How can a small protein hold on to a surface that asks for several kinds of chemistry at once? The target is an N-acetyltransferase domain-containing protein from Bacteria, and the sequence shown may be one domain of it. Its site centers on a strand running from Gln5 to Thr9. That strand offers backbone groups that need hydrogen-bonding partners, and its side chains alternate between greasy (Ile6, Val7) and polar or positively charged (Gln5, Arg8, Thr9). Around it lie Leu2 and Asn3, the nonpolar Pro13 and Met53, and the negatively charged Glu56. A binder has to satisfy the polar groups, cover the greasy ones and avoid placing like charges together.

Every structure and every outcome described here comes from computation, not from a laboratory measurement.

Target sequence: MLNLQIVRTRHPPEPYFPQLAALQTEGGYPAQPEDLRRRLETLPREDRLLLAMSGETVLGYAHLRVTRDLLNEETAEVVALVVGKPWRRGGVGRRLIAAAESWALESGRARLLLRTDVVRTDAHAFYIALGYEEAATTLEFVRDLEKVRQADRPTRPMP

The starting binder is a minibinder of 63 residues. It meets the site with its first helix, the loop just before it, and its first strand, which pairs with the target's strand through backbone hydrogen bonds. Each trial changes the template, meaning the best design so far.

Starting binder: MYVADDESMTEAADRLAAVIARDNEVLSVFIEDEPDSFTVIIRYRDKRGRRRVLRRPYRKRRR

Computed backbone of the complex, before any changes:
């Protein structure tokens, strides 16, 4: 009997946080449960999570956001999609994306944006099979501002 | 409407889906979770093949 449920929430029950942390850590983004709880409390109020549940087990999750900026119309976005290794290829990701598409439509958006790492070829095939089209490839640039602040910090003259 | 003591959202949804499944084909189970309530949304096909949606709100127990 199929027990997969999709839960849309901003406030997951406390027992779910260790599972969310484990899923995120497996996906390469280590975090403790209390870190995730704190981050969720500070997210924009309109953000939502989708949880794919079987009984009390979280099989995967998606982070949903409406992106607002001066350049473009408001855009519905899946900020993160994480499915546990044992359940990949079992339709969990498809169910999460279908629920994200429904959420986007309910909120009046005609498009849903996804981002994925260019080296993840299995994710590319997955999204193409769902009918998504490649829209852009982007580069991210980062600067460690602690190094800049340390370089500008005054030092005492040494005798 | 209230969940039973110690019953979770997913358990309440499973119980409702099981009731529906006695005479129908359950197509999907969805839960919209809010601070003081949650709503179970079950899409199903009835015996005549018609697609139906059941929405059942629940109030959460405090403490």
């Amino acid at each position: 009997m199929l027990n997969l449920q999709i839960v849309r929430t901003r406030h997951p029950p406390e027992p779910y946080f260790p599972q969310l942390a484990a899923l995120q850590t497996e996906g390469g983004y280590p975090a403790q449960p209390e870190d995730l709880r704190r981050r969720l409390e500070t997210l924009p109020r309109e953000d939502r999570l989708l949880l794919a549940m079987s009984g009390e087990t979280v099989l995967g999750y998606a982070h949903l956001r409406v992106t607002r900026d001066l350049l473009n119309e408001e855009t519905a976005e899946v900020v993160a999609l994480v499915v546990g290794k044992p359940w990949r290829r079992g339709g969990v990701g498809r169910r999460l994306i279908a629920a994200a598409e429904s959420w986007a439509l309910e909120s009046g958006r005609a498009r849903l944006l996804l981002r994925t790492d260019v080296v993840r070829t299995d994710a590319h095939a997955f999204y193409i099979a769902l009918g998504y089209e490649e829209a852009a490839t982007t580069l991210e640039f980062v600067r460690d501002l602690e190094k800049v602040r340390q370089a500008d910090r005054p030092t005492r003259p040494m005798p | 409407m209230y969940v039973a003591d110690d019953e979770s959202m997913t358990e309440a949804a499973d119980r409702l889906a099981a009731v529906i499944a006695r005479d129908n084909e359950v197509l999907s189970v969805f839960i919209e979770d809010e601070p003081d309530s949650f709503t179970v949304i079950i899409r199903y096909r009835d015996k005549r093949g018609r697609r139906r949606v059941l929405r059942r709100p629940y109030r959460k127990r405090r403490r």

What happens when Met9Ile + Glu32Phe is made, the first replacement on helix 1 and the second on strand 1?

Prediction: The pair is strongly damaging, and the template stays as it is. In the template, the binder's Met9 packs against the target's Pro13, while Glu32 packs along the target's Arg8 and forms a salt bridge with it. The model can't place the variant reliably, so its new contacts are unknown. Phenylalanine has no charge to offer Arg8, which may contribute, but the two replacements are not separated here.

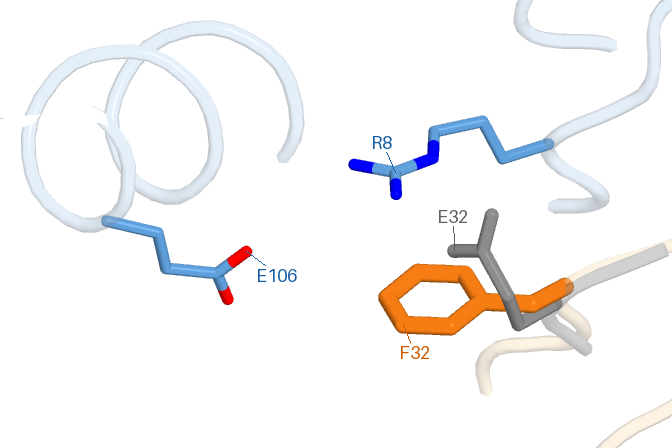
Close-up of Glu32Phe, with the old side chain in gray, the new one in orange and the target's Arg8 and Glu106 in blue. Throughout, dashed lines are the polar contacts of just the one model drawn; only those that persist from model to model count as bonds in the text.

What does Phe30Glu do, in the middle of strand 1?

Prediction: Predicted affinity stays about level, so the replacement is not adopted. Phe30 packs on the target's Ile6 and Arg8; Glu30 only grazes Ile6 and Ala99. Elsewhere, the binder's Thr10 loses its hydrogen bond to the backbone of the target's Gly55, and Glu32 comes near the like-charged Glu106. These contacts look poorer, yet the ranking hardly moves, and the contacts don't explain why.

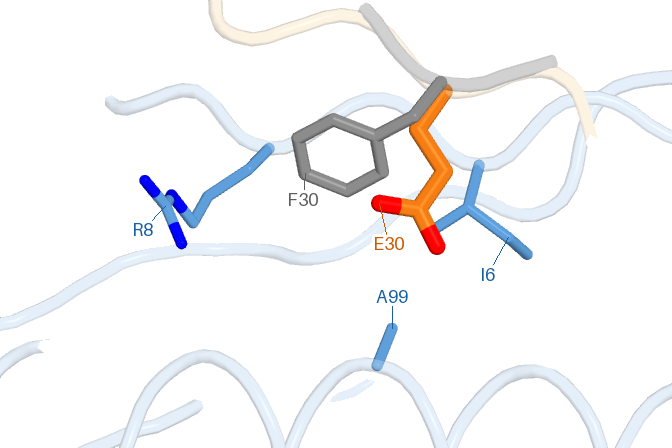
Close-up of Phe30Glu with the target's Ile6, Arg8 and Ala99.

What if the charges of two neighbors on helix 1 are reversed, with Arg22Glu + Asp23Arg?

Prediction: The variant underperforms the template in silico by a wide margin, and the template is kept. Neither original residue has a steady contact with the target, and the variant has no dependable modelled pose. The interface therefore offers no explanation. The cause may lie within the binder itself, where reversed charges could disturb neighboring residues, but that is only an inference.

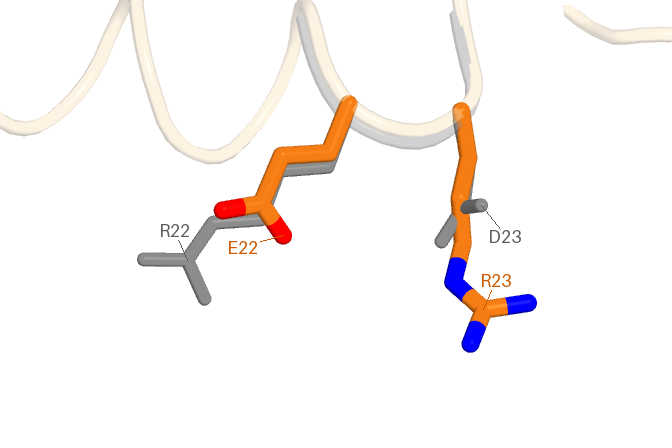
Close-up of Arg22Glu and Asp23Arg, with the variant laid onto the earlier design's pose and no target residue close enough to be drawn.

How does Ser8Gly fare, in the loop leading into helix 1?

Prediction: It is expected to reduce affinity greatly, and serine stays. Ser8 hydrogen-bonds to the target's Glu56. Glycine has no side chain with which to replace a polar contact, a likely part of the loss. The variant's own position on the target is too uncertain to read.

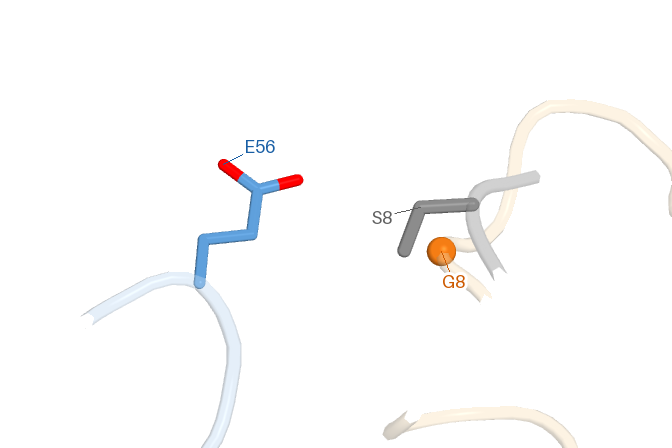
Close-up of Ser8Gly with the target's Glu56.

What does Asp33Asn do, on strand 1?

Prediction: This replacement is predicted to be severely damaging and is not carried forward. Asp33 shares a backbone-to-backbone hydrogen bond with the target's Arg8, and also hydrogen-bonds to and packs on Thr9. Asparagine is nearly the same size but lacks the negative charge, which may matter so close to a positive arginine. No trustworthy pose emerges to show which contacts survive.

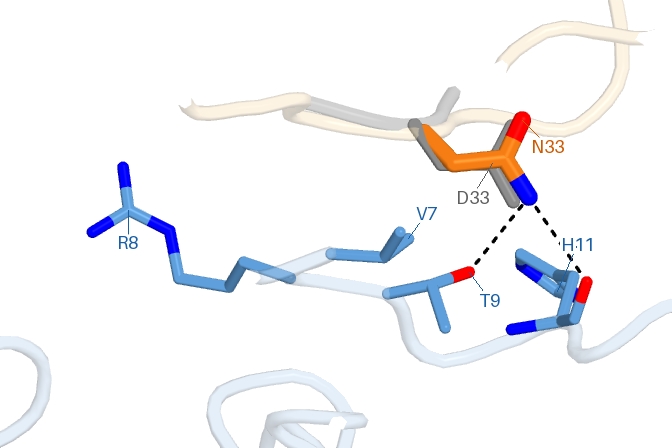
Close-up of Asp33Asn with the target's Val7, Arg8, Thr9 and His11.

What happens with Val29Asn, near the start of strand 1?

Prediction: Predicted affinity falls, clearly though not drastically, and valine remains. The listed contacts are the same before and after: residue 29 packs on the target's Gln5 and pairs with Ile6 through the backbone. The contacts alone don't account for the drop. One inference is that a polar side chain suits this packed position less well than a nonpolar one.

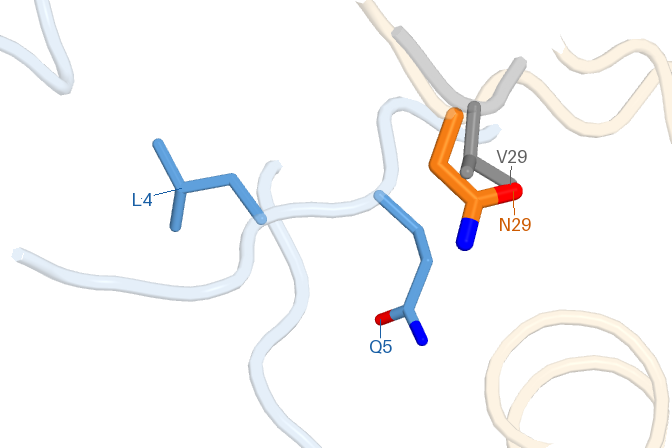
Close-up of Val29Asn with the target's Leu4 and Gln5.

And Val29Ile, at the same position?

Prediction: The variant outperforms the template in silico, so Ile29 is carried forward. Again the contact list is unchanged, with packing on the target's Gln5 and the backbone pairing with Ile6 both kept. Isoleucine is slightly larger than valine and just as nonpolar, so it may fill the space a little better.

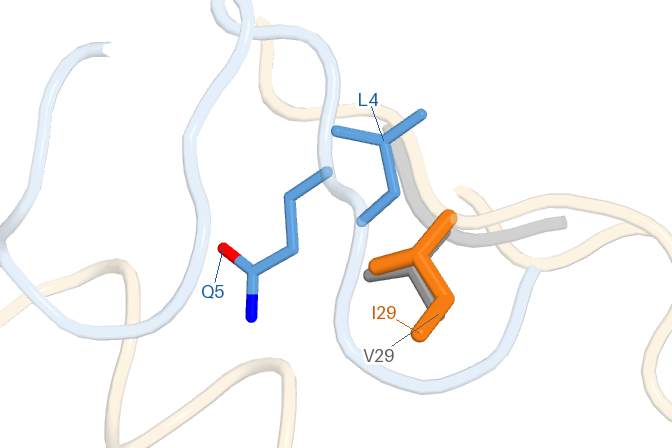
Close-up of Val29Ile with the target's Leu4 and Gln5.

What does Glu32Ile do on strand 1, with no other replacement alongside it?

Prediction: It is highly damaging in the model, and the template keeps Glu32. The glutamate's salt bridge with the target's Arg8 can't be made by isoleucine, which has no charge. That loss is a plausible reason for the fall, although the variant's pose is too unsure to confirm it.

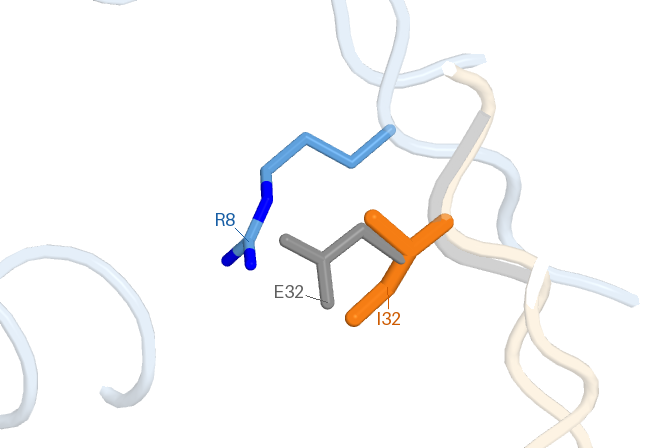
Close-up of Glu32Ile, with the variant laid onto the earlier design's pose and the target's Arg8 shown.

What if Ala13Thr puts a larger, polar side chain on helix 1?

Prediction: Predicted affinity falls sharply, and alanine stays. Ala13 makes only slight contact with the target's Gln5, whereas Thr13 packs against it. Meanwhile the binder's Met9 loses its packing on Pro13. The added bulk may push the helix out of its preferred position, so one local contact is gained at the expense of another.

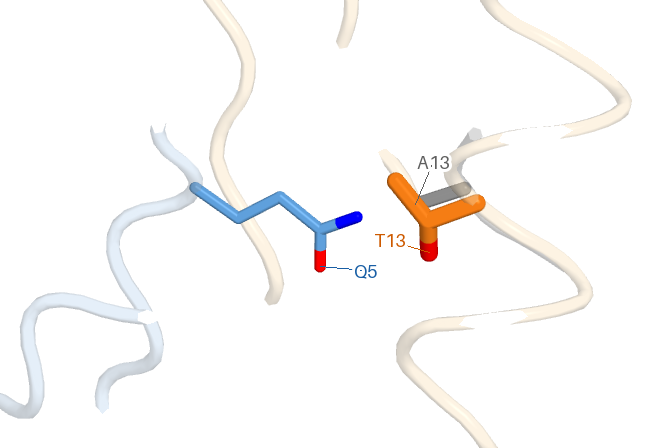
Close-up of Ala13Thr with the target's Gln5.

What does Ala13Gly do, going smaller at that position?

Prediction: It is predicted to be advantageous, and Gly13 joins Ile29 in the template. Residue 13 still only brushes the target's Gln5. The visible change is next door: the binder's Asp14 now packs on Leu2 and hydrogen-bonds to both the side chain and the backbone of Asn3. A smaller residue may let the helix sit closer.

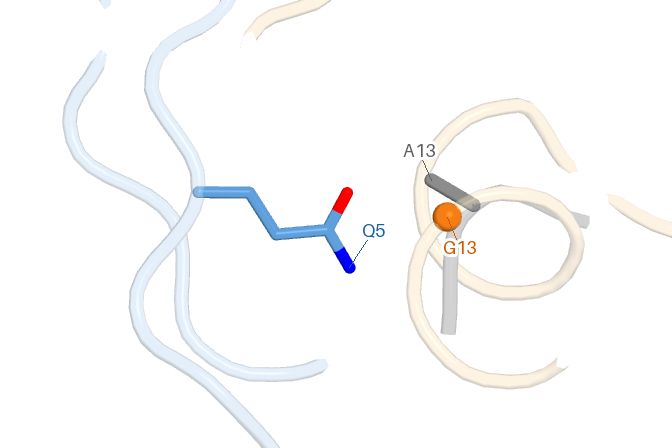
Close-up of Ala13Gly with the target's Gln5.

How much depends on that neighbor, if Asp14Ala removes its polar side chain?

Prediction: The replacement is tolerated, with predicted affinity about unchanged, and the template keeps Asp14. Ala14 barely reaches the target's Gln5 and loses the hydrogen bonds to Asn3 and Gln5, as well as the packing on Leu2. The binder's Ile29 also leaves Asn3, and Glu32 stops packing on Arg8 and nears Glu106. So many losses with so little effect suggest that counting hydrogen bonds is a poor guide here; the contacts don't settle the matter.

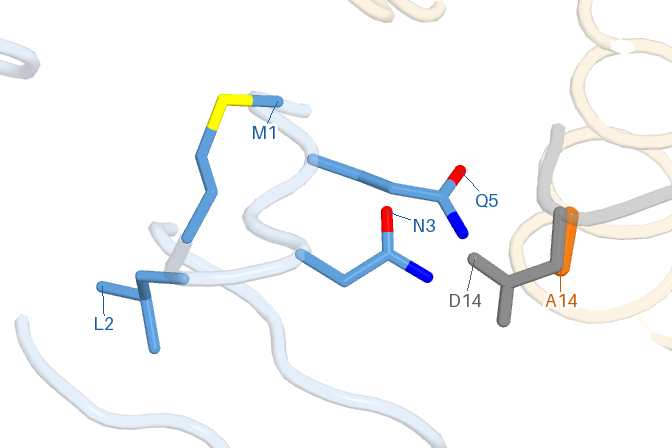
Close-up of Asp14Ala with the target's Met1, Leu2, Asn3 and Gln5.

What follows from Ile31Leu + Asp at position 32 (Glu32Asp), two modest replacements side by side on strand 1?

Prediction: Together they are expected to reduce affinity greatly, and neither is kept. Leu31 retains the backbone pairing with the target's Ile6 and Arg8 and the packing on Val7, and adds packing on Gln5. Asp32 keeps the salt bridge with Arg8 but no longer packs along it, perhaps because its side chain is shorter. Away from the replacements, Asp14 loses Leu2 and the backbone of Asn3, and Ile29 loses Asn3. The trial can't say which replacement does the harm.

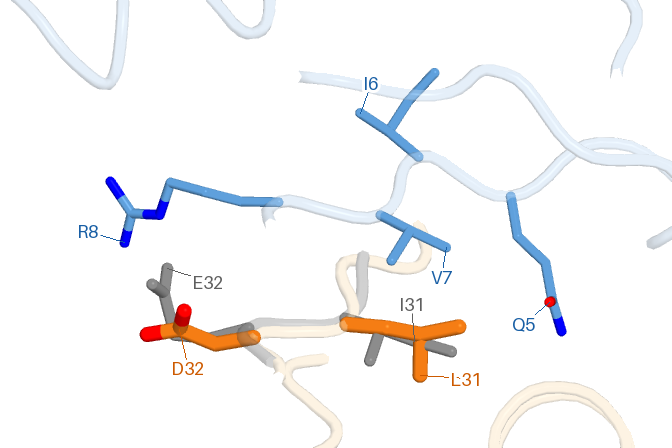
Close-up of Ile31Leu and Glu32Asp with the target's Gln5, Ile6, Val7 and Arg8.

Now that the template carries Gly13, what does Ile29Val do?

Prediction: It underperforms the template heavily in silico, and Ile29 stays. The whole pose shifts. Val29 merely skims the target's Arg8 and Thr9, where Ile29 packs on Asn3 and Gln5 and pairs with the backbone of Ile6. Asp14 and Glu32 lose contacts too. The smaller side chain may anchor this version of the interface less well, though the fall is larger than the earlier gain from valine to isoleucine would suggest.

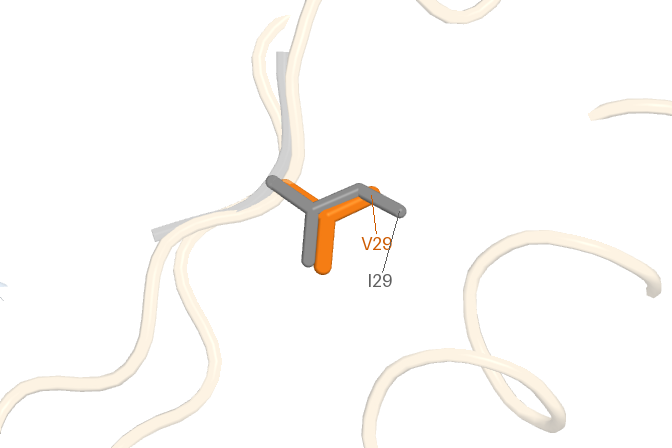
Close-up of Ile29Val, with the old binder laid onto the new pose and no target residue close enough to be drawn.

What does Glu11Asp + Glu32His do, one replacement on helix 1 and one on strand 1?

Prediction: The combination is predicted to be very damaging, so the template doesn't change. Glu11 lies beside the like-charged Glu56 of the target with little real contact, while Glu32 holds Arg8 by packing and a salt bridge. Histidine does not carry the negative charge that Arg8 attracts, which may be part of the problem. With no reliable pose and two replacements, the blame can't be divided.

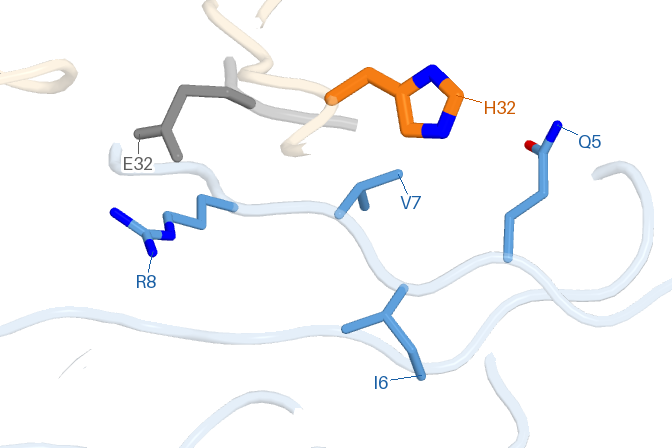
Close-up of Glu32His with the target's Gln5, Ile6, Val7 and Arg8.

What does Met9Tyr + Arg55Ile do, the first on helix 1 and the second on strand 3?

Prediction: Predicted affinity rises, and both replacements enter the template. Met9 packs on the target's Pro13; Tyr9 keeps that contact and also packs on Val7. Residue 55 has no steady contact with the target before or after. The broad aromatic ring of tyrosine is a reasonable explanation, but Arg55Ile could also contribute, perhaps within the binder, and the trial doesn't separate them.

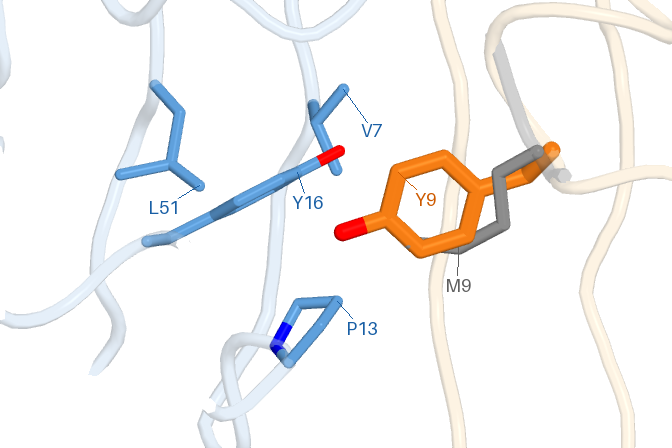
Close-up of Met9Tyr with the target's Val7, Pro13, Tyr16 and Leu51.

Does Ile29Phe, a larger nonpolar side chain on strand 1, suit the site?

Prediction: It is expected to reduce affinity greatly, and isoleucine remains. Phe29 still packs on the target's Asn3 and Gln5, but the backbone pairing with Ile6 is gone. Asp14 also loses its contacts with Leu2 and Asn3. The ring may simply be too large to let the strands stay paired.

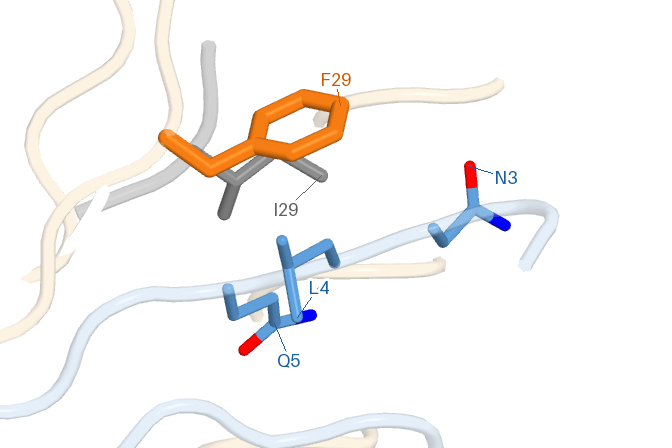
Close-up of Ile29Phe with the target's Asn3, Leu4 and Gln5.

What does Asp33Asn do in the present template, which now differs from the start at four positions?

Prediction: The replacement is damaging, plainly but less severely than in the starting design, and Asp33 stays. This time the pose is readable, and every listed contact survives: the backbone pairing with the target's Arg8, and the hydrogen bond to and packing on Thr9. The contacts therefore don't explain the fall. Loss of negative charge near Arg8 remains a possible reason.

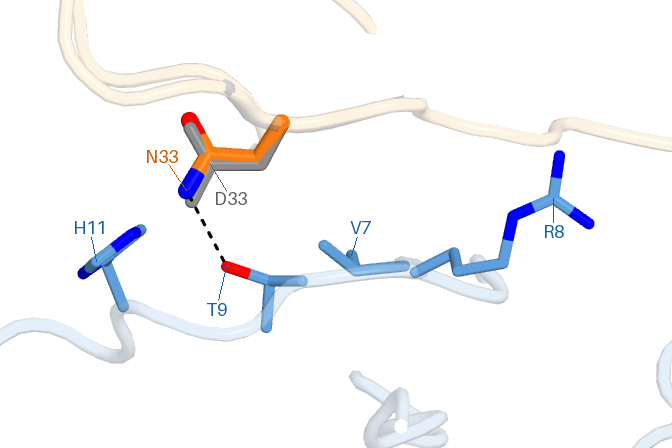
Close-up of Asp33Asn with the target's Val7, Arg8, Thr9 and His11.

And Thr10Tyr + Pro35Val, the first on helix 1 and the second in a loop?

Prediction: Predicted affinity drops steeply, and the template is retained. Thr10 packs on the target's Gln5 and Met53, and its side chain hydrogen-bonds to Glu56 and to the backbone of Gly55. Tyr10 keeps only the backbone hydrogen bond to Gln5 and packs on Gly55 and Glu56 instead. The pose shifts, and the binder's Ser8 loses Glu56. Residue 35 touches His11 lightly in both versions. Tyrosine's size is a likely source of trouble, but Pro35Val is not ruled out.

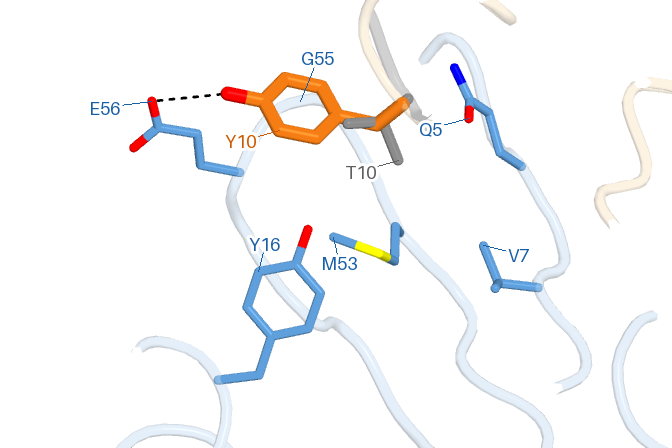
Close-up of Thr10Tyr with the target's Gln5, Val7, Tyr16, Met53, Gly55 and Glu56.

Which design stands best at the end?

The best design carries Met9Tyr, Ala13Gly, Val29Ile and Arg55Ile. It is predicted to be far better than the start, with a confidently modelled interface, though whether it really binds is unknown.

Final binder: MYVADDESYTEAGDRLAAVIARDNEVLSIFIEDEPDSFTVIIRYRDKRGRRRVLIRPYRKRRR

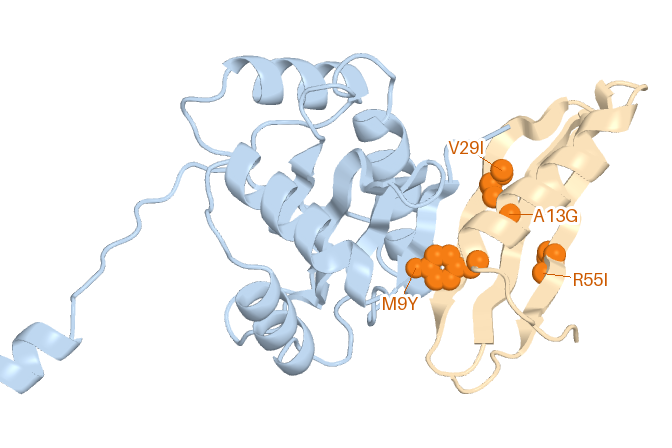
The whole final complex, with the target in pale blue, the binder in pale orange and the side chains that differ from the start as orange spheres.

What, then, does this target want from a binder?

The predictions favor a strand that pairs with the target's strand and a helix that lies close beside it. At binder position 29, they favor a nonpolar side chain of middling size: isoleucine ranks above valine, while asparagine and phenylalanine each fare worse than the residue they replace. At position 32 they favor glutamate, facing Arg8. Isoleucine alone is costly there; phenylalanine, histidine and aspartate also fail, but always alongside another replacement. At position 33 they favor aspartate over asparagine in both templates tried.

On the helix side, position 13 should stay small, with glycine ahead of alanine and threonine well behind. Position 8 favors serine over glycine, consistent with a polar partner for Glu56. Tyrosine at position 9 looks promising against Val7 and Pro13, though its benefit is tied to Arg55Ile. Threonine at position 10 seems worth keeping, with the doubt that its only test also changed position 35.

Positions 14 and 30 appear more forgiving, since one replacement at each leaves the ranking about level. What the predictions advise against is bulk where the helix or strand sits close, loss of negative charge near Arg8, and trust in contact lists alone: several variants keep their contacts and still rank lower.